# Mutating a minibinder against pimeloyl-ACP methyl ester carboxylesterase

The target is pimeloyl-ACP methyl ester carboxylesterase from Actinomycetes.

Target sequence: MITAKEVQVDGRPALLTVPTDEPVRAGVVALHGSGNSSYRQVIFEHLANTLAPLGVAVLSFEREPWPRDDVDIPYDVQAAGAVAAYQVLKSYYDVPTGFWGVSQGTWIAALAAQRLPETAFMLLLGCSGVSPAEQMRHATIESVRRAGYDEAAVAGAVEIRDQVADLLRGKIDRAPVDELLRRQADQPWFDLAGIPVDLGDELPLWHEIDFASEPLYATVTCPVLLIHGEDEANLPVPETLEVWRRAAAASGNTQIESVRIPGVGHWPGSPDRSLEGISADYTAILRDWTSRFLTR

Starting minibinder: GVNLRQFDIDLLLTVAQYRHIYRNRGRPAEEVLRDFRIEMKRKFPYVSDKLLDDVVDEMSKHSLEDTLRALVRMILYSY

The two are predicted to dock like this:
Amino acid sequence: MITAKEVQVDGRPALLTVPTDEPVRAGVVALHGSGNSSYRQVIFEHLANTLAPLGVAVLSFEREPWPRDDVDIPYDVQAAGAVAAYQVLKSYYDVPTGFWGVSQGTWIAALAAQRLPETAFMLLLGCSGVSPAEQMRHATIESVRRAGYDEAAVAGAVEIRDQVADLLRGKIDRAPVDELLRRQADQPWFDLAGIPVDLGDELPLWHEIDFASEPLYATVTCPVLLIHGEDEANLPVPETLEVWRRAAAASGNTQIESVRIPGVGHWPGSPDRSLEGISADYTAILRDWTSRFLTR
Amino acid sequence: GVNLRQFDIDLLLTVAQYRHIYRNRGRPAEEVLRDFRIEMKRKFPYVSDKLLDDVVDEMSKHSLEDTLRALVRMILYSY
């Protein structure tokens, strides 16, 4: 049996879900990815339904407002929000407390943990070991290939993405990039490259375009569970796991585990993103690891 | 098929949102959102009604211009 109540994190809406029939033995702050900032989103609801019955207080909150003025929000700003959420949860329950993160939220979890030496654990769904720009480049390659286009189409999509990235880095002039986009806009693969045909009146800032996660992961000293779908297409999983292996070797952390979810990609369930469609294997992965953590 | 299921429906839906809004700039927002809902369900029939309703609800909180501006940013980096 679980219950939830509305709370605030720095004036932003949050939901604290706790067991009714069990003592609270641990806490977790849930950190969403980009785009969907709802504190009540399906993946948060699933997390609370899975972990709260085990004696885990689950705090989810709205971190990233919509609409955004830039491509991203500086990760230090987002990490400060995660630290504030951690403190809110600790004010209710003085228990071992960690983070769960998905996608961009996984970097925020690690940044928050760096600021909070007492962080008890991290559960990281779909984390990346390459920069945001490299991650999107990988996603573009996978999308064009999986749609059945040839290598010439892949090369065209990559050129567009690389030119736009260099433009946003301030390395090249805008006019040639706008012309490239206009020239390629009618290609059948263009939308799969994930690049708009018109960048708008003002170029957006991509603050963290080249964010380097390996030095950050090397600061992590708590237990970590890395979770990726078997069919993950948004980021290079083998390379990400190698980054974590190097980081763990550098830090001496021997408590990093990695698991794959059968039959899913970046979203841990069915394409309709429903609560009932979330993978039973993902649910079991979360439950089994957390149960082991709680019995330590 | 399977590629769309594994590719990440948020990116494909975001790009489709962008194309729809971009092509329909200047039209009354209520009409654009209504047409968007119908078109996206037809184009992505496996996407739940709840997901599409949530997307439309979020779009209704903003002007089409602000939505388009945000979609440019989301397409450039969606993770």

Every structure and outcome here comes from computational prediction, and none has been confirmed by experiment.

## Step 1: T14Q

T14Q scores level with the starting design, which remains the template. Position 14 lies in the binder's first helix, and neither threonine nor the longer glutamine keeps up a contact with the target from there.

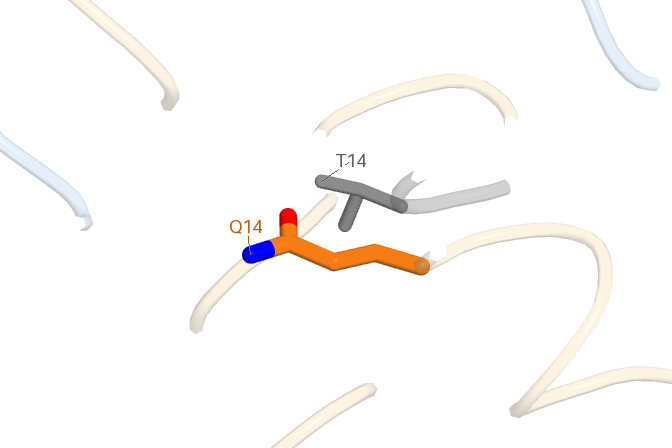
T14Q, with the old side chain in gray and the new in orange; no target residue (blue in these close-ups) is near enough to draw. Each close-up shows one of several predicted models, with close polar atoms joined by dashes; a bond that most other predictions lack is treated as absent in the text.

## Step 2: Y22F

Y22F is a predicted loss and is dropped. Further along the first helix, the binder's Y22 rests against target V197 and D198 and hydrogen bonds to D198. Phenylalanine lacks the hydroxyl and keeps only the packing against D198. The missing bond may be part of the cost in this template.

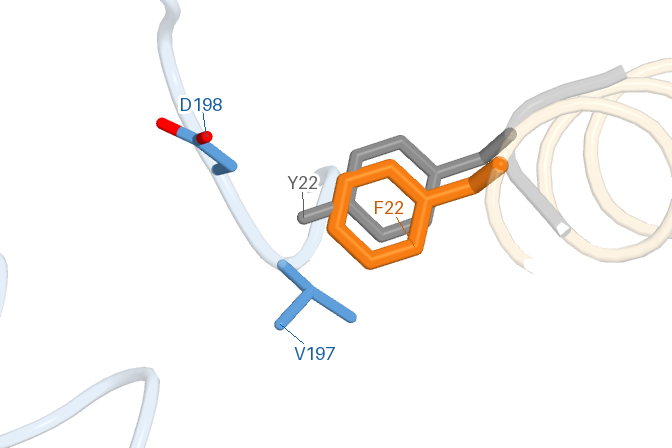
Y22F beside target V197 and D198.

## Step 3: D8S

D8S scores far below the template, and the complex can no longer be placed reliably. The aspartate, in the binder's N-terminal loop, only grazes target R273. Its negative charge may suit that arginine, but so light a contact does not explain so large a loss.

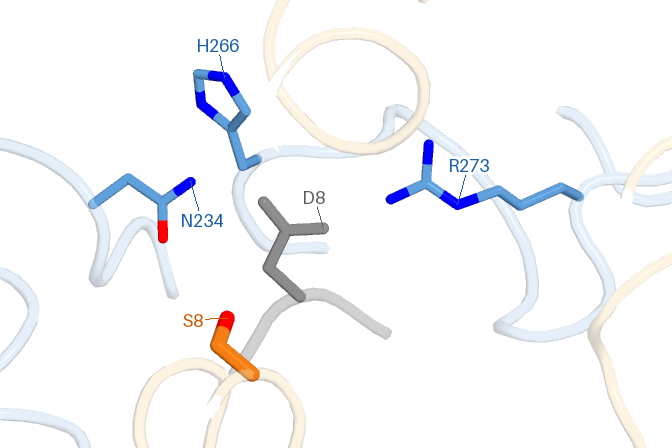
D8S laid onto the template's pose, with target N234, H266 and R273.

## Step 4: N3S+F7Q+V72I

N3S+F7Q+V72I brings a large predicted loss and leaves the binder's placement uncertain. In the template's N-terminal loop, N3 has no lasting partner and F7 just brushes target N234. V72, in the fourth helix, sits against target P196 and L199. Isoleucine could crowd that spot, but the three mutations cannot be told apart here.

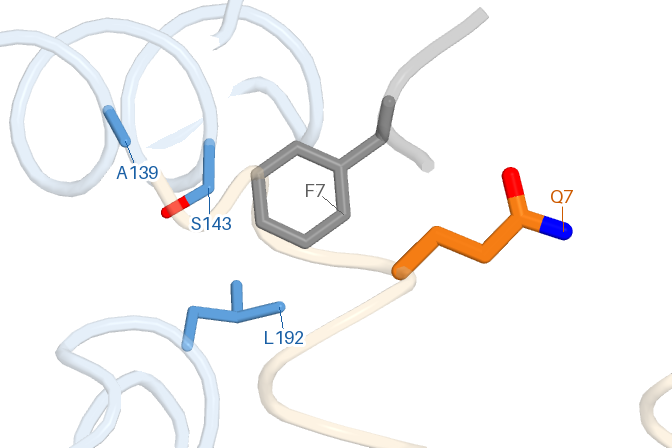
F7Q laid onto the template's pose, with target A139, S143 and L192.

## Step 5: V15K+Y18M+M74Q

With V15K+Y18M+M74Q, the design scores far below the template. Some polar contacts appear: the binder's K15 stays against target D191 and adds hydrogen bonds to the backbone of D191 and I195, while Q74 bonds to target W66, which methionine only skimmed.

However, the binder's Y18 had covered target P196 and V197 and bonded to the backbone of V197 and D198. Methionine keeps only P196. The binder's R19, I75 and L76 also lose contacts, so the new bonds seem a poor trade for the existing fit.

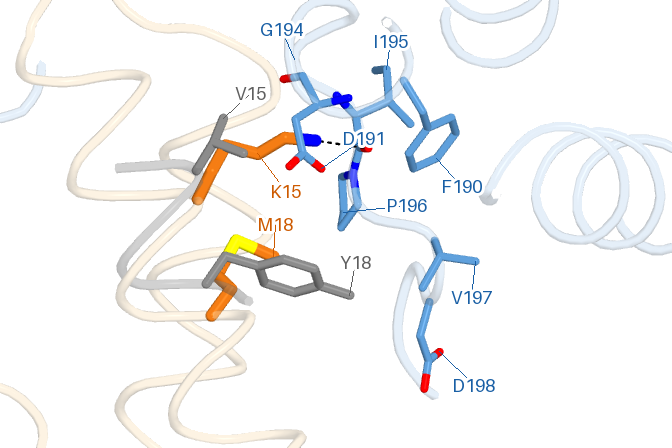
V15K and Y18M near target D191, I195, P196, V197 and D198.

## Step 6: R19F

R19F is a large predicted loss, with no dependable model of the complex. From the first helix, the binder's R19 forms a salt bridge with target D191 and a hydrogen bond to the backbone of A185. Phenylalanine can make neither, which suggests that this site needs a long, positively charged donor.

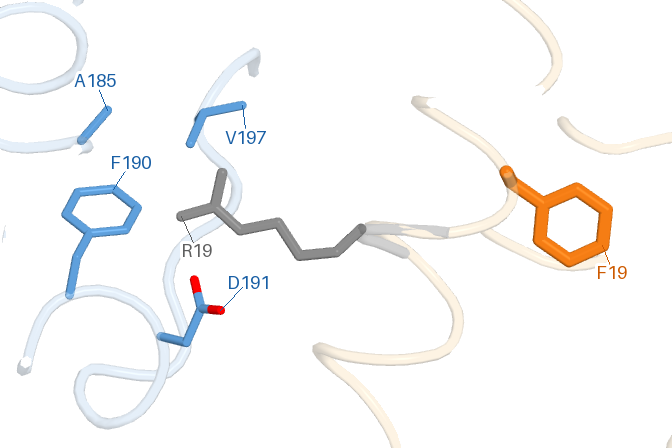
R19F laid onto the template's pose, with target A185, F190, D191 and V197.

## Step 7: D10P+Y22F+F36L

D10P+Y22F+F36L scores above the template and replaces it. At binder position 10, a salt bridge to target R273 gives way to a faint proline contact. F22 lies against target V197 and D198 without the hydrogen bond, and position 36, in the second helix, stays out of the interface.

Elsewhere, the binder's Y18 and Y79 each lose a hydrogen bond, while its R5 gains bonds to the backbone of target S34 and S37. Proline restricts a backbone and may settle the N-terminal loop. Since Y22F alone was a loss, the gain probably involves D10P or F36L, but neither is tested separately.

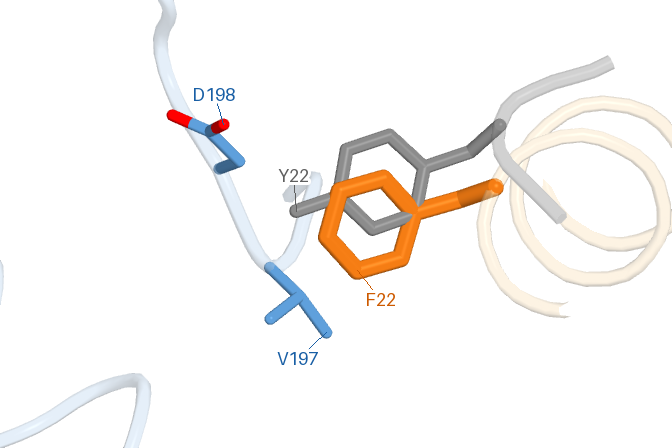
Y22F, one of this step's mutations, beside target V197 and D198.

## Step 8: Y18H+R19I+Y79M

Y18H+R19I+Y79M scores below the new template and is set aside. The binder shifts, and its positions 18 and 19 both come away from the target, giving up the D191 salt bridge among other contacts. At the C-terminus, M79 preserves the tyrosine's packing against target P132, Q135, M136 and W206. Given step 6, removing the arginine is a plausible cause, though it is not isolated.

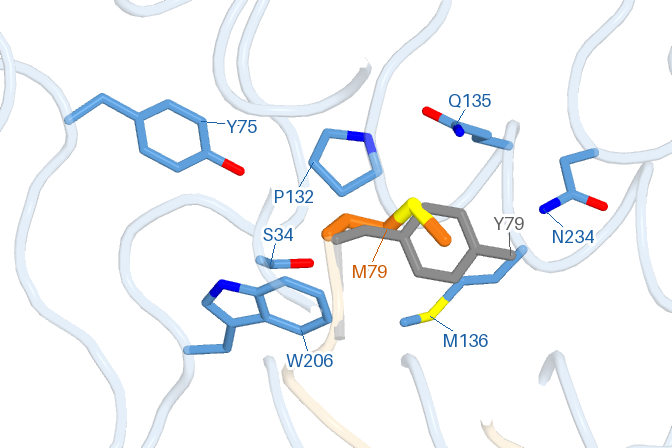
Y79M among target Y75, P132, Q135, M136 and W206.

## Step 9: I9A

I9A leaves the prediction essentially unchanged, and the template stays. Isoleucine and alanine both make only glancing contact with target R273 from the binder's N-terminal loop, so the extra bulk seems to add little.

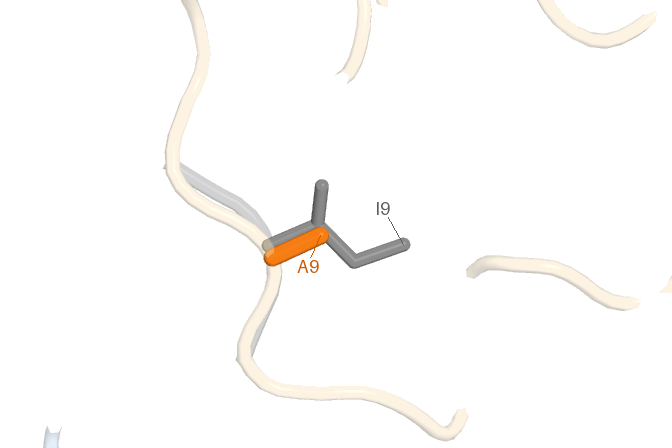
I9A, with no target residue near enough to draw.

## Step 10: L12V+L76T+Y77Q

A large predicted loss follows L12V+L76T+Y77Q. The binder's shorter V12 no longer reaches target L192. T76 keeps target P196 but trades L199 for P204. Y77 had lain against target L168, P204 and W206, and glutamine retains only P204, with its hydrogen bond moving to the backbone of L205. All three mutations remove nonpolar surface from nonpolar partners, which likely explains the result.

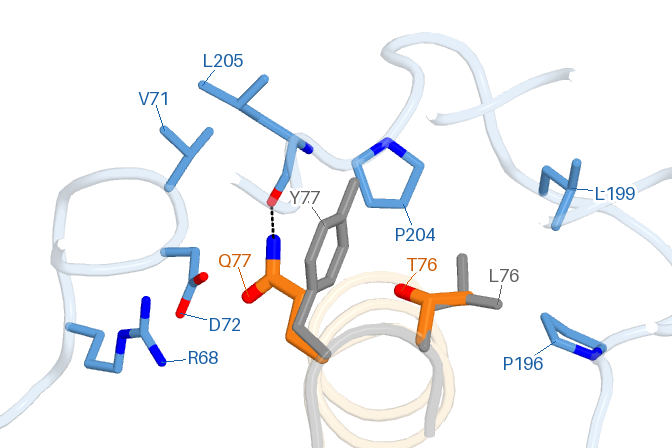
L76T and Y77Q near target V71, P196, L199, P204 and L205.

## Step 11: Q6S+R19I+L76G

Q6S+R19I+L76G scores far below the template and yields no trustworthy placement. The binder's Q6 was only lightly touching target N36 and S38. The other two mutations remove more: isoleucine cannot pair with target D191 as R19 does, and glycine has no side chain to cover target P196 and L199. Either could be responsible.

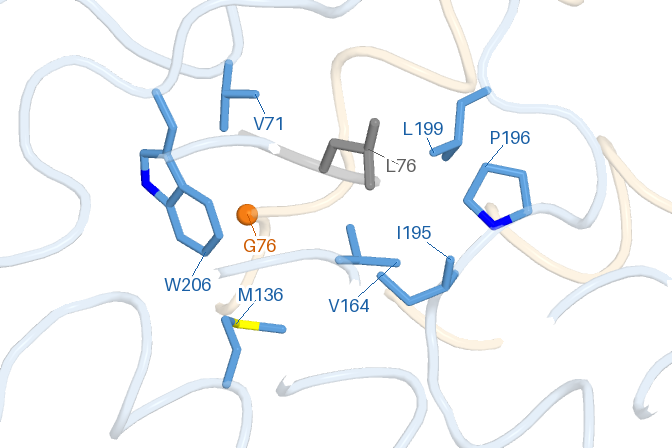
L76G near target V164, I195, P196 and L199.

## Step 12: D8A

D8A is a predicted loss. In this template, the binder's D8 hydrogen bonds to target N36 and nestles against N36 and R273. Alanine cannot make that bond and hardly reaches either residue. With serine also losing in step 3, the position appears to favor a carboxylate over a small neutral side chain.

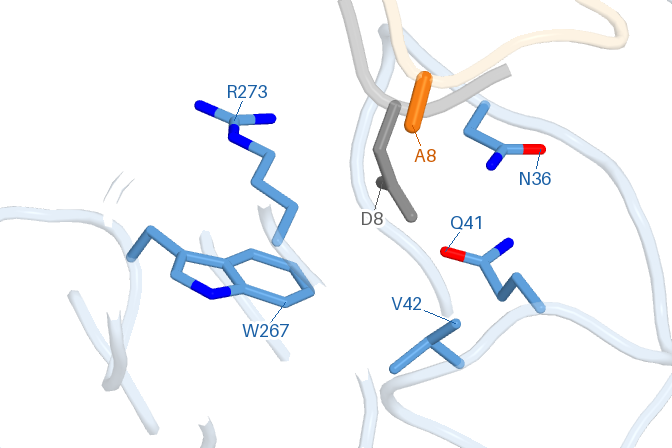
D8A near target N36, W267 and R273.

## Step 13: R5H

R5H scores on a par with the template and is not kept. Histidine gives up the arginine's salt bridge to target D70 and its contact with R68. It retains hydrogen bonds to the backbone of target S34 and S37 and adds one to G35. Holding this target loop may matter more than the salt bridge.

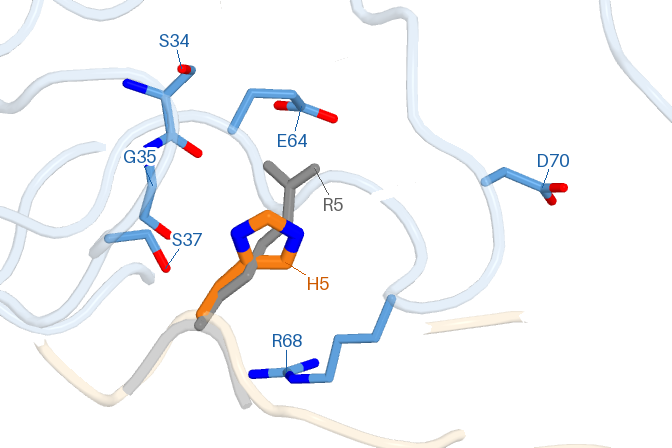
R5H beside target S34, G35, S37, R68 and D70.

## Step 14: F7Y+Y18G+L76K

The F7Y+Y18G+L76K variant scores below the template. Binder position 7 remains at the fringe, near target N36. G18 loses the tyrosine's contact with target P196 and its bond to the D198 backbone, while K76 leaves target P196 and L199 for V71 and P204. Uncovering P196 at both positions is a likely cost, though their shares are unknown.

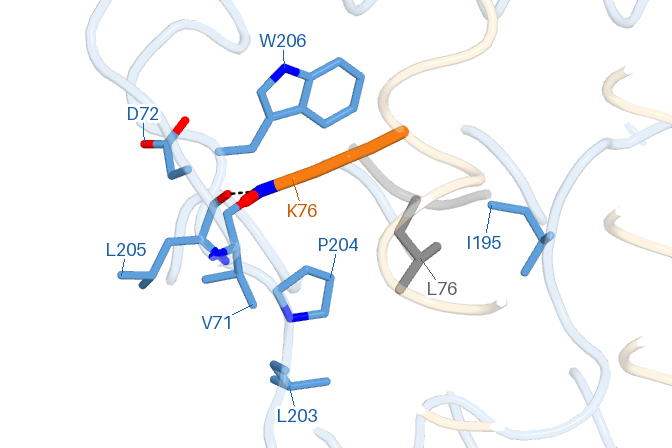
L76K near target V71, I195, P204 and W206.

## Step 15: R5E+V15L+R73P

R5E+V15L+R73P produces a large predicted loss. The binder's E5 touches target W66 but loses the bonds to S34 and S37, and its charge cannot pair with D70. L15 moves from target D191 to G194. In the fourth helix, P73 gives up the arginine's salt bridge to target E202 and its contacts with D70 and P204, touching only D69. Proline may also distort that helix, so there are several possible causes.

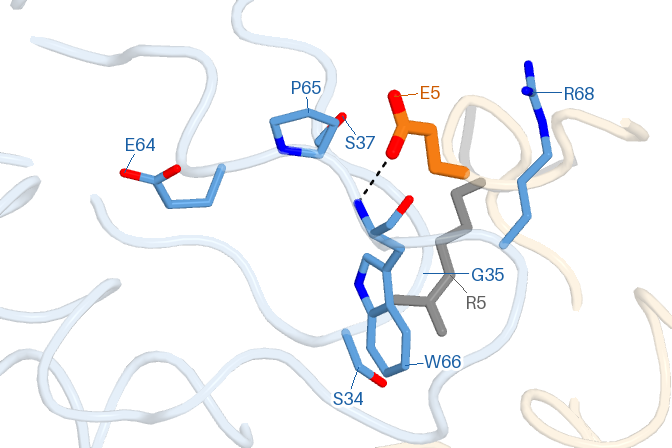
R5E near target S34, S37, W66 and R68.

## Step 16: Y18H

Y18H on its own is a predicted gain and becomes the template. Histidine keeps the tyrosine's contact with target P196 and its bond to the D198 backbone, and now also packs against D198. The binder's L76 exchanges target L199 for V164. The smaller ring may sit more snugly against this loop. The same mutation lost its contacts in step 8, probably because of the mutations that accompanied it.

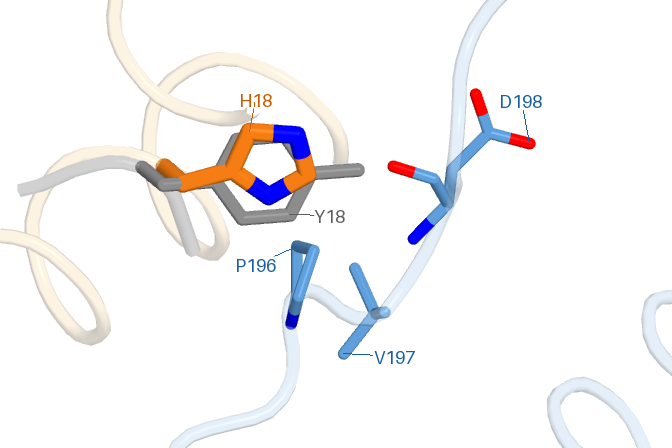
Y18H beside target P196, V197 and D198.

## What this target wants from a binder

The best design carries D10P+Y18H+Y22F+F36L. It scores far above the start, and its interface is predicted with confidence.

Final sequence: GVNLRQFDIPLLLTVAQHRHIFRNRGRPAEEVLRDLRIEMKRKFPYVSDKLLDDVVDEMSKHSLEDTLRALVRMILYSY

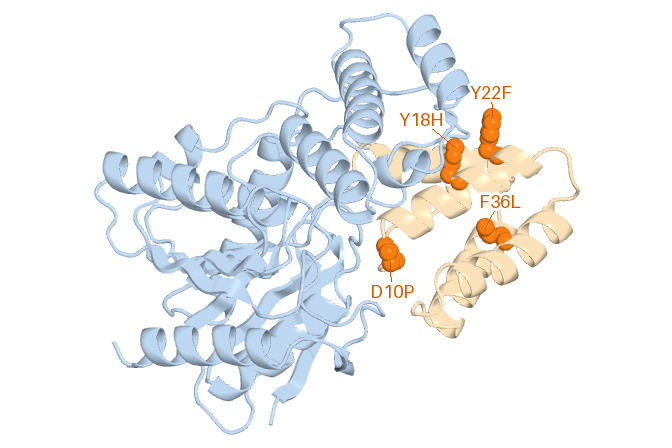
The final complex, with the target in pale blue, the binder in pale orange and the side chains that differ from the start as orange spheres.

In the binder's first helix, the predictions favor arginine at 19, paired with target D191, and a ring that can hydrogen bond at 18, where histidine scores above tyrosine. L12 and V15 add nonpolar contacts with target L192 and D191. Phenylalanine at 22 is favored only as part of its combination.

Toward the C-terminus, they favor keeping hydrophobic side chains. The binder's V72, I75 and L76 surround target P196, Y77 lies against target L168, P204 and W206, and Y79 meets target P132, Q135 and M136. The evidence here comes from contacts and combined mutations, so no single position is shown to be essential.

In the N-terminal loop, they favor aspartate at 8, next to target N36 and R273, and arginine or histidine at 5 to bond with the target backbone at S34 and S37. Binder positions 9 and 14 tolerate the mutations tried.

The predictions argue against small neutral residues at 8 and nonpolar ones at 19. Less directly, they also disfavor glycine or polar residues at 76, glutamine at 77, proline at 73, and new hydrogen bonds gained at the expense of existing packing.